# Side-chain edits in a minibinder against a DUF4365 protein

The binder covered a largely helical, tyrosine-rich face of a bacterial DUF4365 domain-containing protein, together with neighboring loops and the target's N-terminal segment.

Target sequence: MPKMKWSELSPMQIGRYAEYYAKMEFTSYGYDVYTSEVDDHGVDFVARDVKTDIFYEIQVKSLRKGNYAFIPKKLMDCNDSKRLVCFLKFVDGRLPDVYVIPATAWQNLNEALLYRKYDKPGQSNKPEWGISCANKNLPLLEKYRAEKYLEQ

Starting binder, 91 residues: MSRLFRELDRLIDDPDGEVVLEAFVVFAIKMPEKRYTPEFRKEAIAFLRKLPSRGRPRVARFLEEILARAENLSPEHRAKAEDLIRAIRSS

Backbone model:
Amino acid sequence: MPKMKWSELSPMQIGRYAEYYAKMEFTSYGYDVYTSEVDDHGVDFVARDVKTDIFYEIQVKSLRKGNYAFIPKKLMDCNDSKRLVCFLKFVDGRLPDVYVIPATAWQNLNEALLYRKYDKPGQSNKPEWGISCANKNLPLLEKYRAEKYLEQ
Amino acid sequence: MSRLFRELDRLIDDPDGEVVLEAFVVFAIKMPEKRYTPEFRKEAIAFLRKLPSRGRPRVARFLEEILARAENLSPEHRAKAEDLIRAIRSS
């Protein structure tokens, strides 16, 4: 995949890239990483903070088109302090931007961290937690950059 | 960290080995300076030098494309990419 043309990867390839990257990122910050074979909970892997012995469930999300990614509401409880979203934003010609966002961040909605209910007549979409990463919203995500969040 | 490199050694023979390798290169470049210890650098270079005959040139080419084209490459990231190229070419 030369020339950082992320748009040329298959959906499966970008997903695998994102999962491998996220696992390496957590490992480098002092987590033991465990791969789960159970996929009915939206969890891609588990990370144990070796200093505290706390286990976190990590969901990996990647985005390469548009400025909006989401997690179905049924797959993530915003009250779960042990659930983290590792979000990777891919733009051709750029190294990916990587964020770690706790599920509890959605307790305080803003222009970047959204809840979409889809309960109006004619709507068939299910409720979802959203990440809006348009350029104007990036300052709201800055504290969740992986290198900032995982250092804490 | 030795666990990371044992897993990487296993994955490069996988059908997804090229994706894993490219993810590793970007990860190493973006790693914060305080975590990019001399020990980590030594292990990363050792891993890259062990790649099959076609793998090492692929990594060098990918690093060169990052240096030439990445729009968000910091001076720190650039220095690491240059260091890694030198290390895998001097083996």

All structures and binding effects were computed, and none has been tested experimentally. Each candidate was made from, and compared with, the best design so far. Edits always refer to binder residues.

## 1. F27A+E65K

The F27A+E65K pair was predicted to worsen binding greatly. In binder helix 2, F27 had rested against target Y21, M24, E25 and S28, whereas alanine reached only M24. In helix 4, K65 traded target K3 for P2. Losing the ring's broad coverage was the likelier cause.

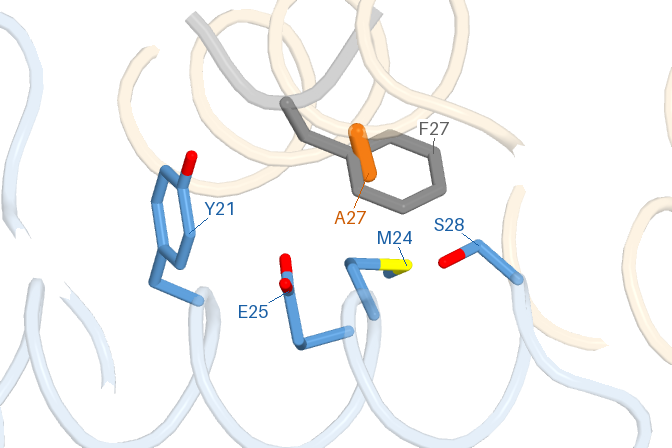
F27A beside target Y21, M24, E25 and S28, with the old side chain gray, the new one orange and target residues blue. These views use one predicted model apiece and draw its polar contacts as dashes; the text goes by what most predictions agree on, which may be fewer bonds.

## 2. V20T+F24M+F62W

With V20T+F24M+F62W, modeled binding dropped sharply. Binder positions 20 and 24 kept their respective partners, target Y20 and M24, and W62 in helix 4 met target P2. The contacts did not explain the drop, although helix 2 had become more polar and lost a ring.

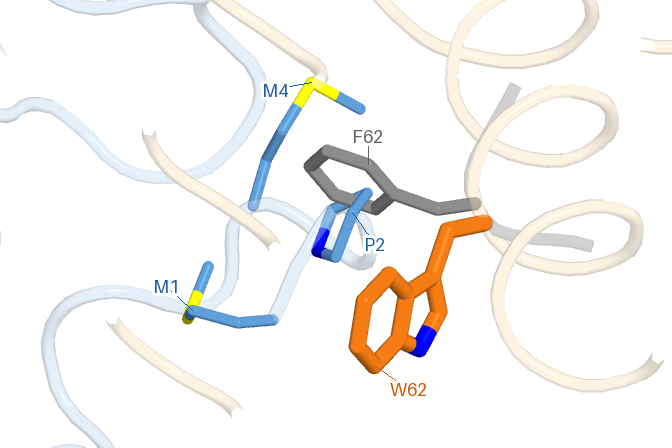
F62W with target M1, P2 and M4.

## 3. I29T+N72H

I29T+N72H rendered the binder less sticky in the model. Binder loop residue N72 had hydrogen-bonded to the backbone of target L95, while histidine bonded to target R94 instead. Binder position 29 only grazed target L95 before and after, so threonine may have acted through the binder's own packing.

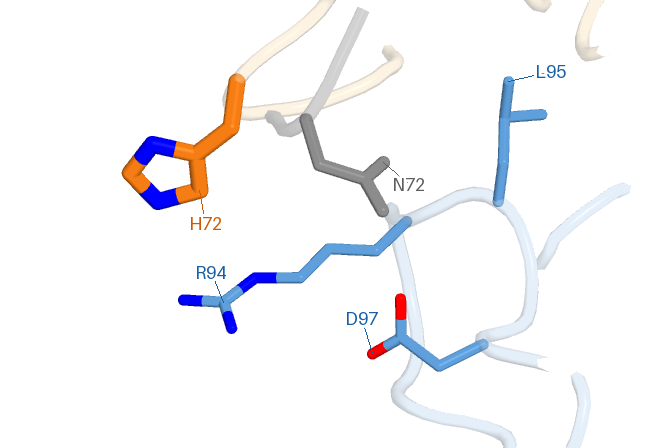
N72H with target R94, L95 and D97.

## 4. V19Y+K30V

For V19Y+K30V, predicted binding strength shrank considerably. Binder Y19 left target R16 and Y17 for Y20 and a hydrogen bond to Q13. Binder V30 still touched target L95 but, lacking lysine's amine, lost the hydrogen bond to the target P96 backbone. Either helix 2 edit could have been responsible.

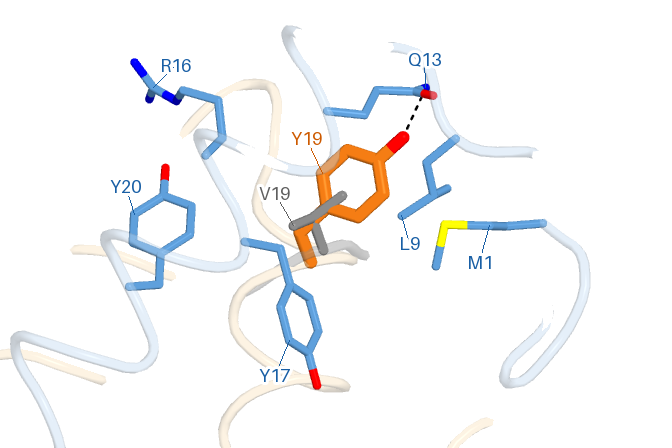
V19Y with target Q13, R16, Y17 and Y20.

## 5. L11E+E22P+L73V

In the presence of L11E+E22P+L73V, computed binding was much diminished. Binder E11 replaced nonpolar contact with target Y20 by a hydrogen bond, P22 lost glutamate's bond to the target M1 backbone, and V73 remained marginal. The binder shifted, and its D16 lost a salt bridge to target R16. Proline may have distorted helix 2.

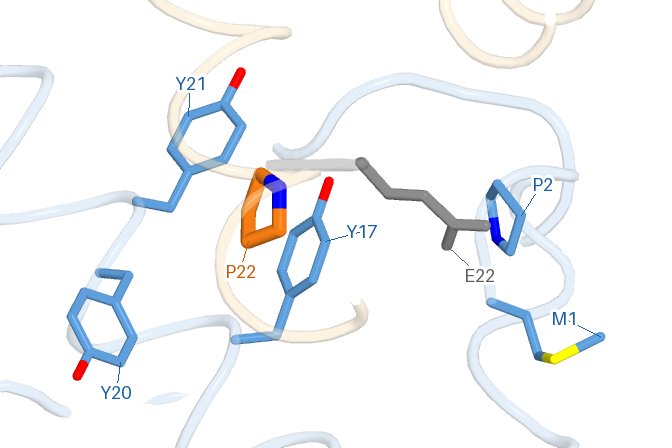
E22P with target M1, P2, Y17, Y20 and Y21.

## 6. A23E+F24D

A23E+F24D greatly loosened the binder's predicted grip. Binder A23 and F24 had lain against target Y17 and M24, respectively, but the variant could not be placed reliably. Burying acidic groups against this nonpolar patch was probably too costly.

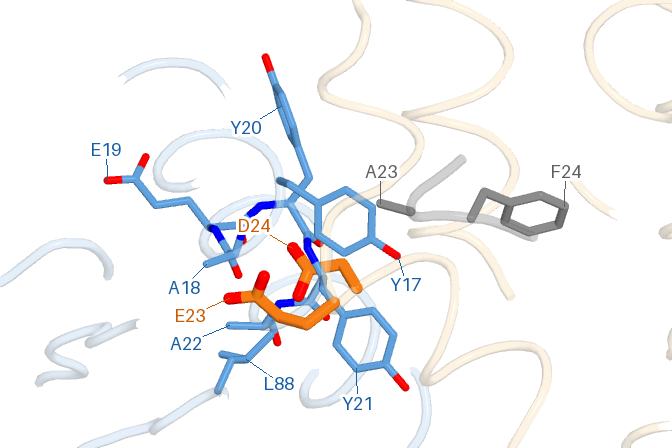
A23E+F24D laid onto the earlier design's pose, near target Y17, Y20 and Y21.

## 7. R35Y+H77S

The R35Y+H77S pair was expected to worsen binding. Binder loop residue R35 had hydrogen-bonded to the backbone of target S28, whereas tyrosine retained only the contact with target Y29. In helix 5, S77 gave up a faint contact with target L95. The missing bond seemed the larger loss.

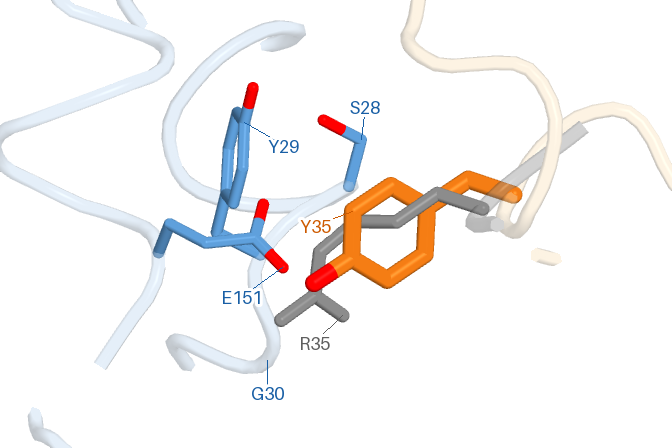
R35Y with target S28, Y29, G30 and E151.

## 8. E22L+A23M+V26A

With E22L+A23M+V26A, modeled binding fell steeply. Binder V26 had nestled among target Y17, Y21, L95 and P96, which alanine scarcely reached. Binder L22 lost the bond to target M1, while M23 extended to target Y21. Added bulk at position 23 apparently did not compensate for these losses.

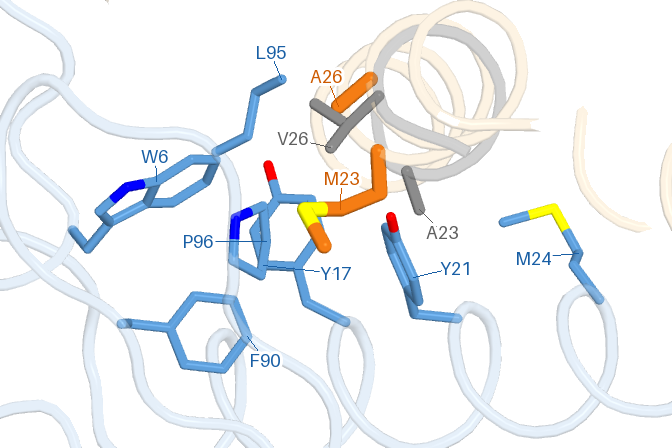
A23M+V26A with target Y17, Y21, M24, L95 and P96.

## 9. V19L+N72D

V19L+N72D made the binder stickier in the model. Binder L19 lay against target Q13 and Y20 rather than R16 and Y17. Binder D72, similar in shape to asparagine, preserved the bond to the target L95 backbone and added a salt bridge to target R94. Both edits were carried forward, their separate contributions unresolved.

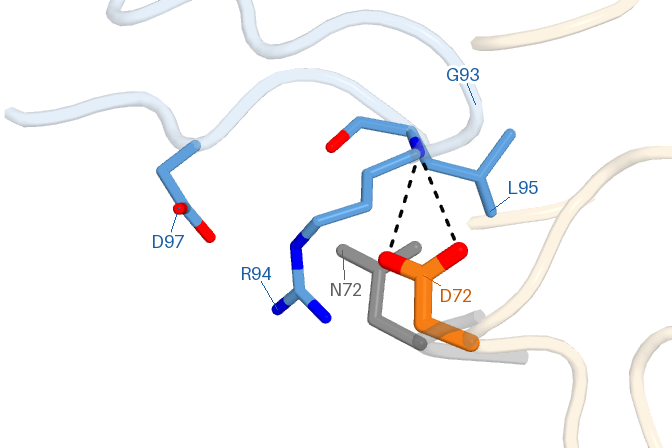
N72D with target G93, R94, L95 and D97.

## 10. E22W+A23M+V26I

For E22W+A23M+V26I, predicted binding weakened greatly. Binder W22 settled against target M1 and P2, M23 added target Y21, and I26 exchanged target Y21 for W6. Despite the new contacts, enlarging these neighbors together may have crowded the face of helix 2.

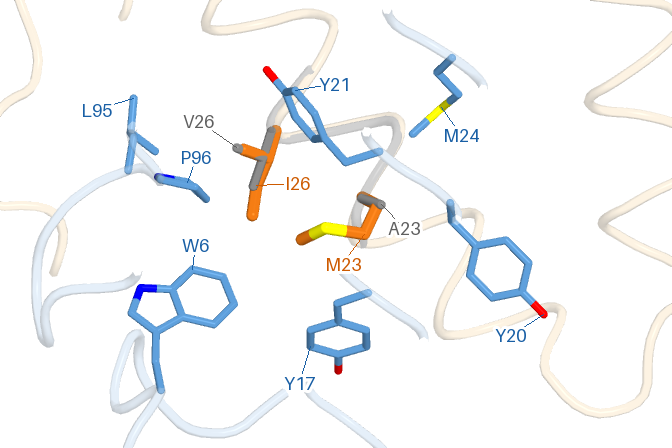
A23M+V26I with target W6, Y17, Y21, M24 and P96.

## 11. A23M+V26A+D72N

In the presence of A23M+V26A+D72N, computed binding was far weaker. Binder M23 spread across target Y17, Y20, Y21 and M24, but A26 largely withdrew from target Y21 and P96. Binder N72 forfeited the salt bridge to target R94. Again, methionine's wider reach did not appear to replace valine's fit.

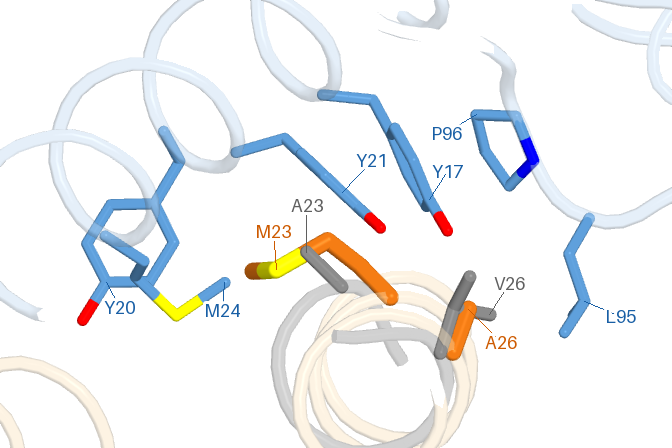
A23M+V26A with target Y17, Y20, Y21, M24 and P96.

## 12. E22H+E65D

E22H+E65D tightened the binder's predicted grip. Binder E22 had been only loosely engaged in the best design so far, whereas histidine fitted against target M1, W6 and Y17 and hydrogen-bonded to Y17. A compact polar ring plausibly suited this aromatic site. Binder D65 made firmer contact with the positively charged target K3. Both edits were retained.

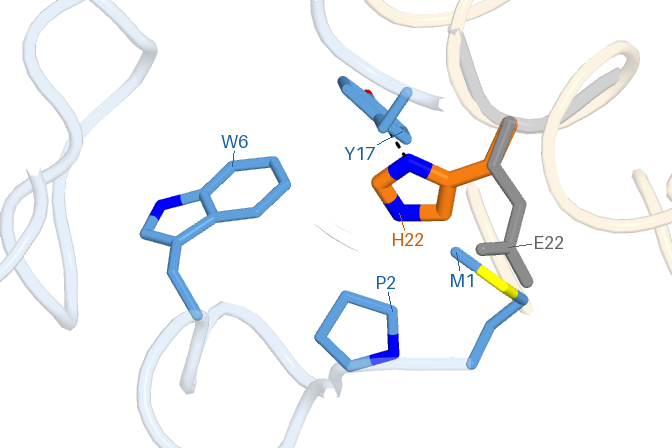
E22H with target M1, P2, W6 and Y17.

## 13. L8V+D13Q+H77Q

The L8V+D13Q+H77Q combination was predicted to improve binding. In helix 1, binder V8 met target M24 more fully than leucine had, and binder R3 gained contacts with target T27, G30 and V50. Binder Q13 had no stable partner and Q77 only brushed target L95, suggesting that helix 1 had settled more favorably. All three edits were kept.

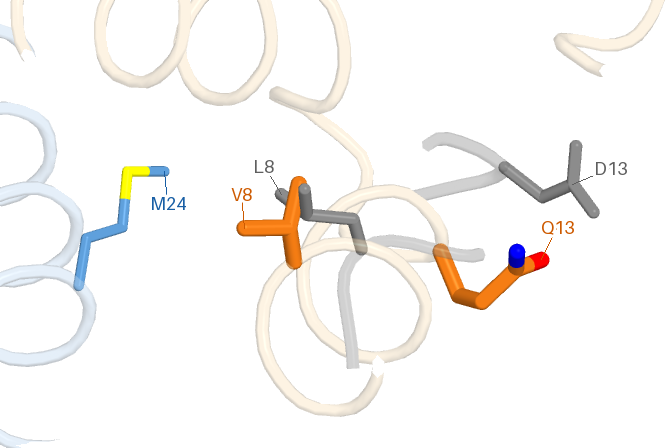
L8V+D13Q with target M24.

## 14. A23L+K34R

With A23L+K34R, modeled binding dropped sharply. Binder L23 added target Y20 and Y21 to alanine's contacts, and loop residue R34 gained a salt bridge to target E151 and a hydrogen bond to the target E147 backbone. Binder R3, however, lost target G30 and V50. Leucine may have wedged the surfaces apart.

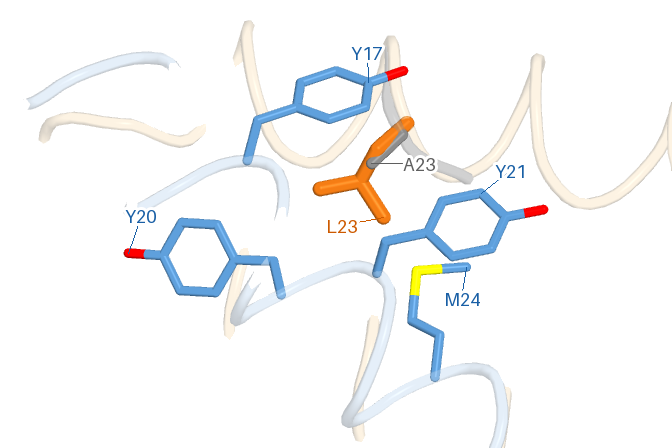
A23L with target Y17, Y20, Y21 and M24.

## 15. E18D+R35I+D72S

E18D+R35I+D72S left the binder less sticky in the model. Binder D18 still touched target M1, but I35 lost arginine's hydrogen bonds to target S28. Binder S72 lost its links to target R94 and L95, although binder E71 took over the salt bridge. As with R35Y, losing the S28 bonding may have contributed.

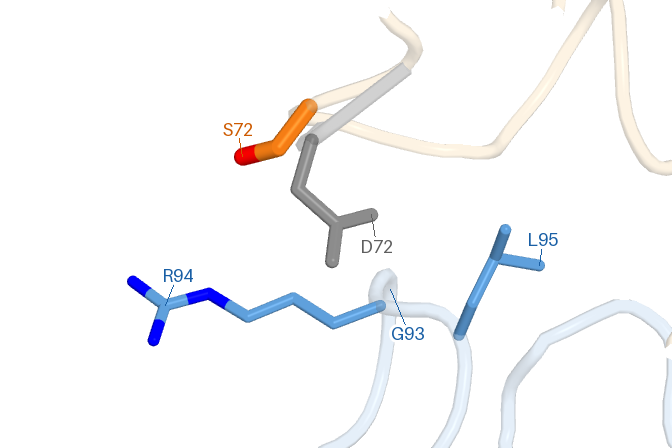
D72S with target G93, R94 and L95.

## 16. D14L+D72W+Q77D

For D14L+D72W+Q77D, predicted binding strength was essentially unchanged, and the edits were not kept. Binder L14 still touched target Y20, whose hydrogen bond passed from binder position 14 to D16. Binder D77 remained peripheral, while W72 lost both the salt bridge and the backbone bond. Those links were therefore either dispensable or offset by other changes.

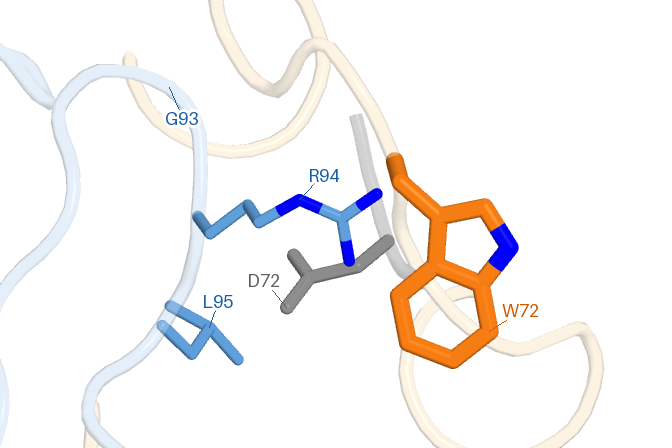
D72W with target G93, R94 and L95.

## The resulting design

Candidate 13 was the best overall, carrying L8V+D13Q+V19L+E22H+E65D+N72D+H77Q. It was predicted to bind far better than the starting design, with a confidently modeled interface.

Final sequence: MSRLFREVDRLIQDPDGELVLHAFVVFAIKMPEKRYTPEFRKEAIAFLRKLPSRGRPRVARFLEDILARAEDLSPEQRAKAEDLIRAIRSS

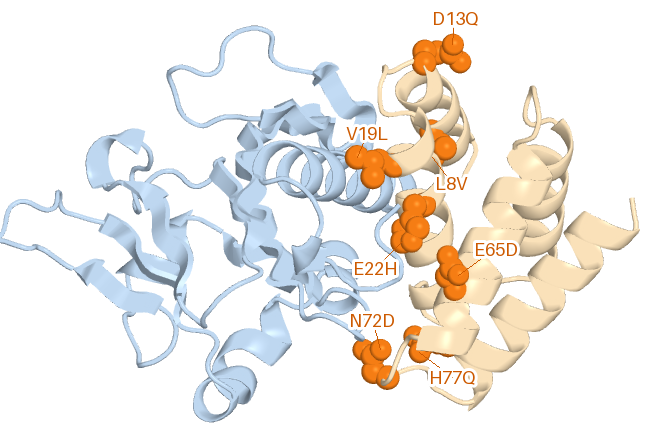
The final complex, with the target pale blue, the binder pale orange and side chains that differ from the start as orange spheres.

## What the target favored

Because edits came in groups, preferences at single positions remained inferences. The predictions favored a closely fitted, mostly nonpolar helix 2 over target Y17, Y20, Y21 and M24. On the binder, this meant leucine at 19, valine at 20 and 26, phenylalanine at 24 and 27, and a small alanine at 23. Histidine at 22 suited target W6 and Y17, while binder V8 and L11 extended the nonpolar cover from helix 1.

Around this core, the models favored long basic side chains at binder positions 30 and 35, bonding to the backbones of target P96 and S28. Aspartates at binder positions 16, 65 and 72 complemented target R16, K3 and R94, although D72 appeared replaceable in one combination.

The predictions argued against enlarging binder position 23, shrinking 26 or 27, placing acids at 23 and 24, putting proline in helix 2, or replacing R35. Additional contacts alone did not reliably improve predicted binding.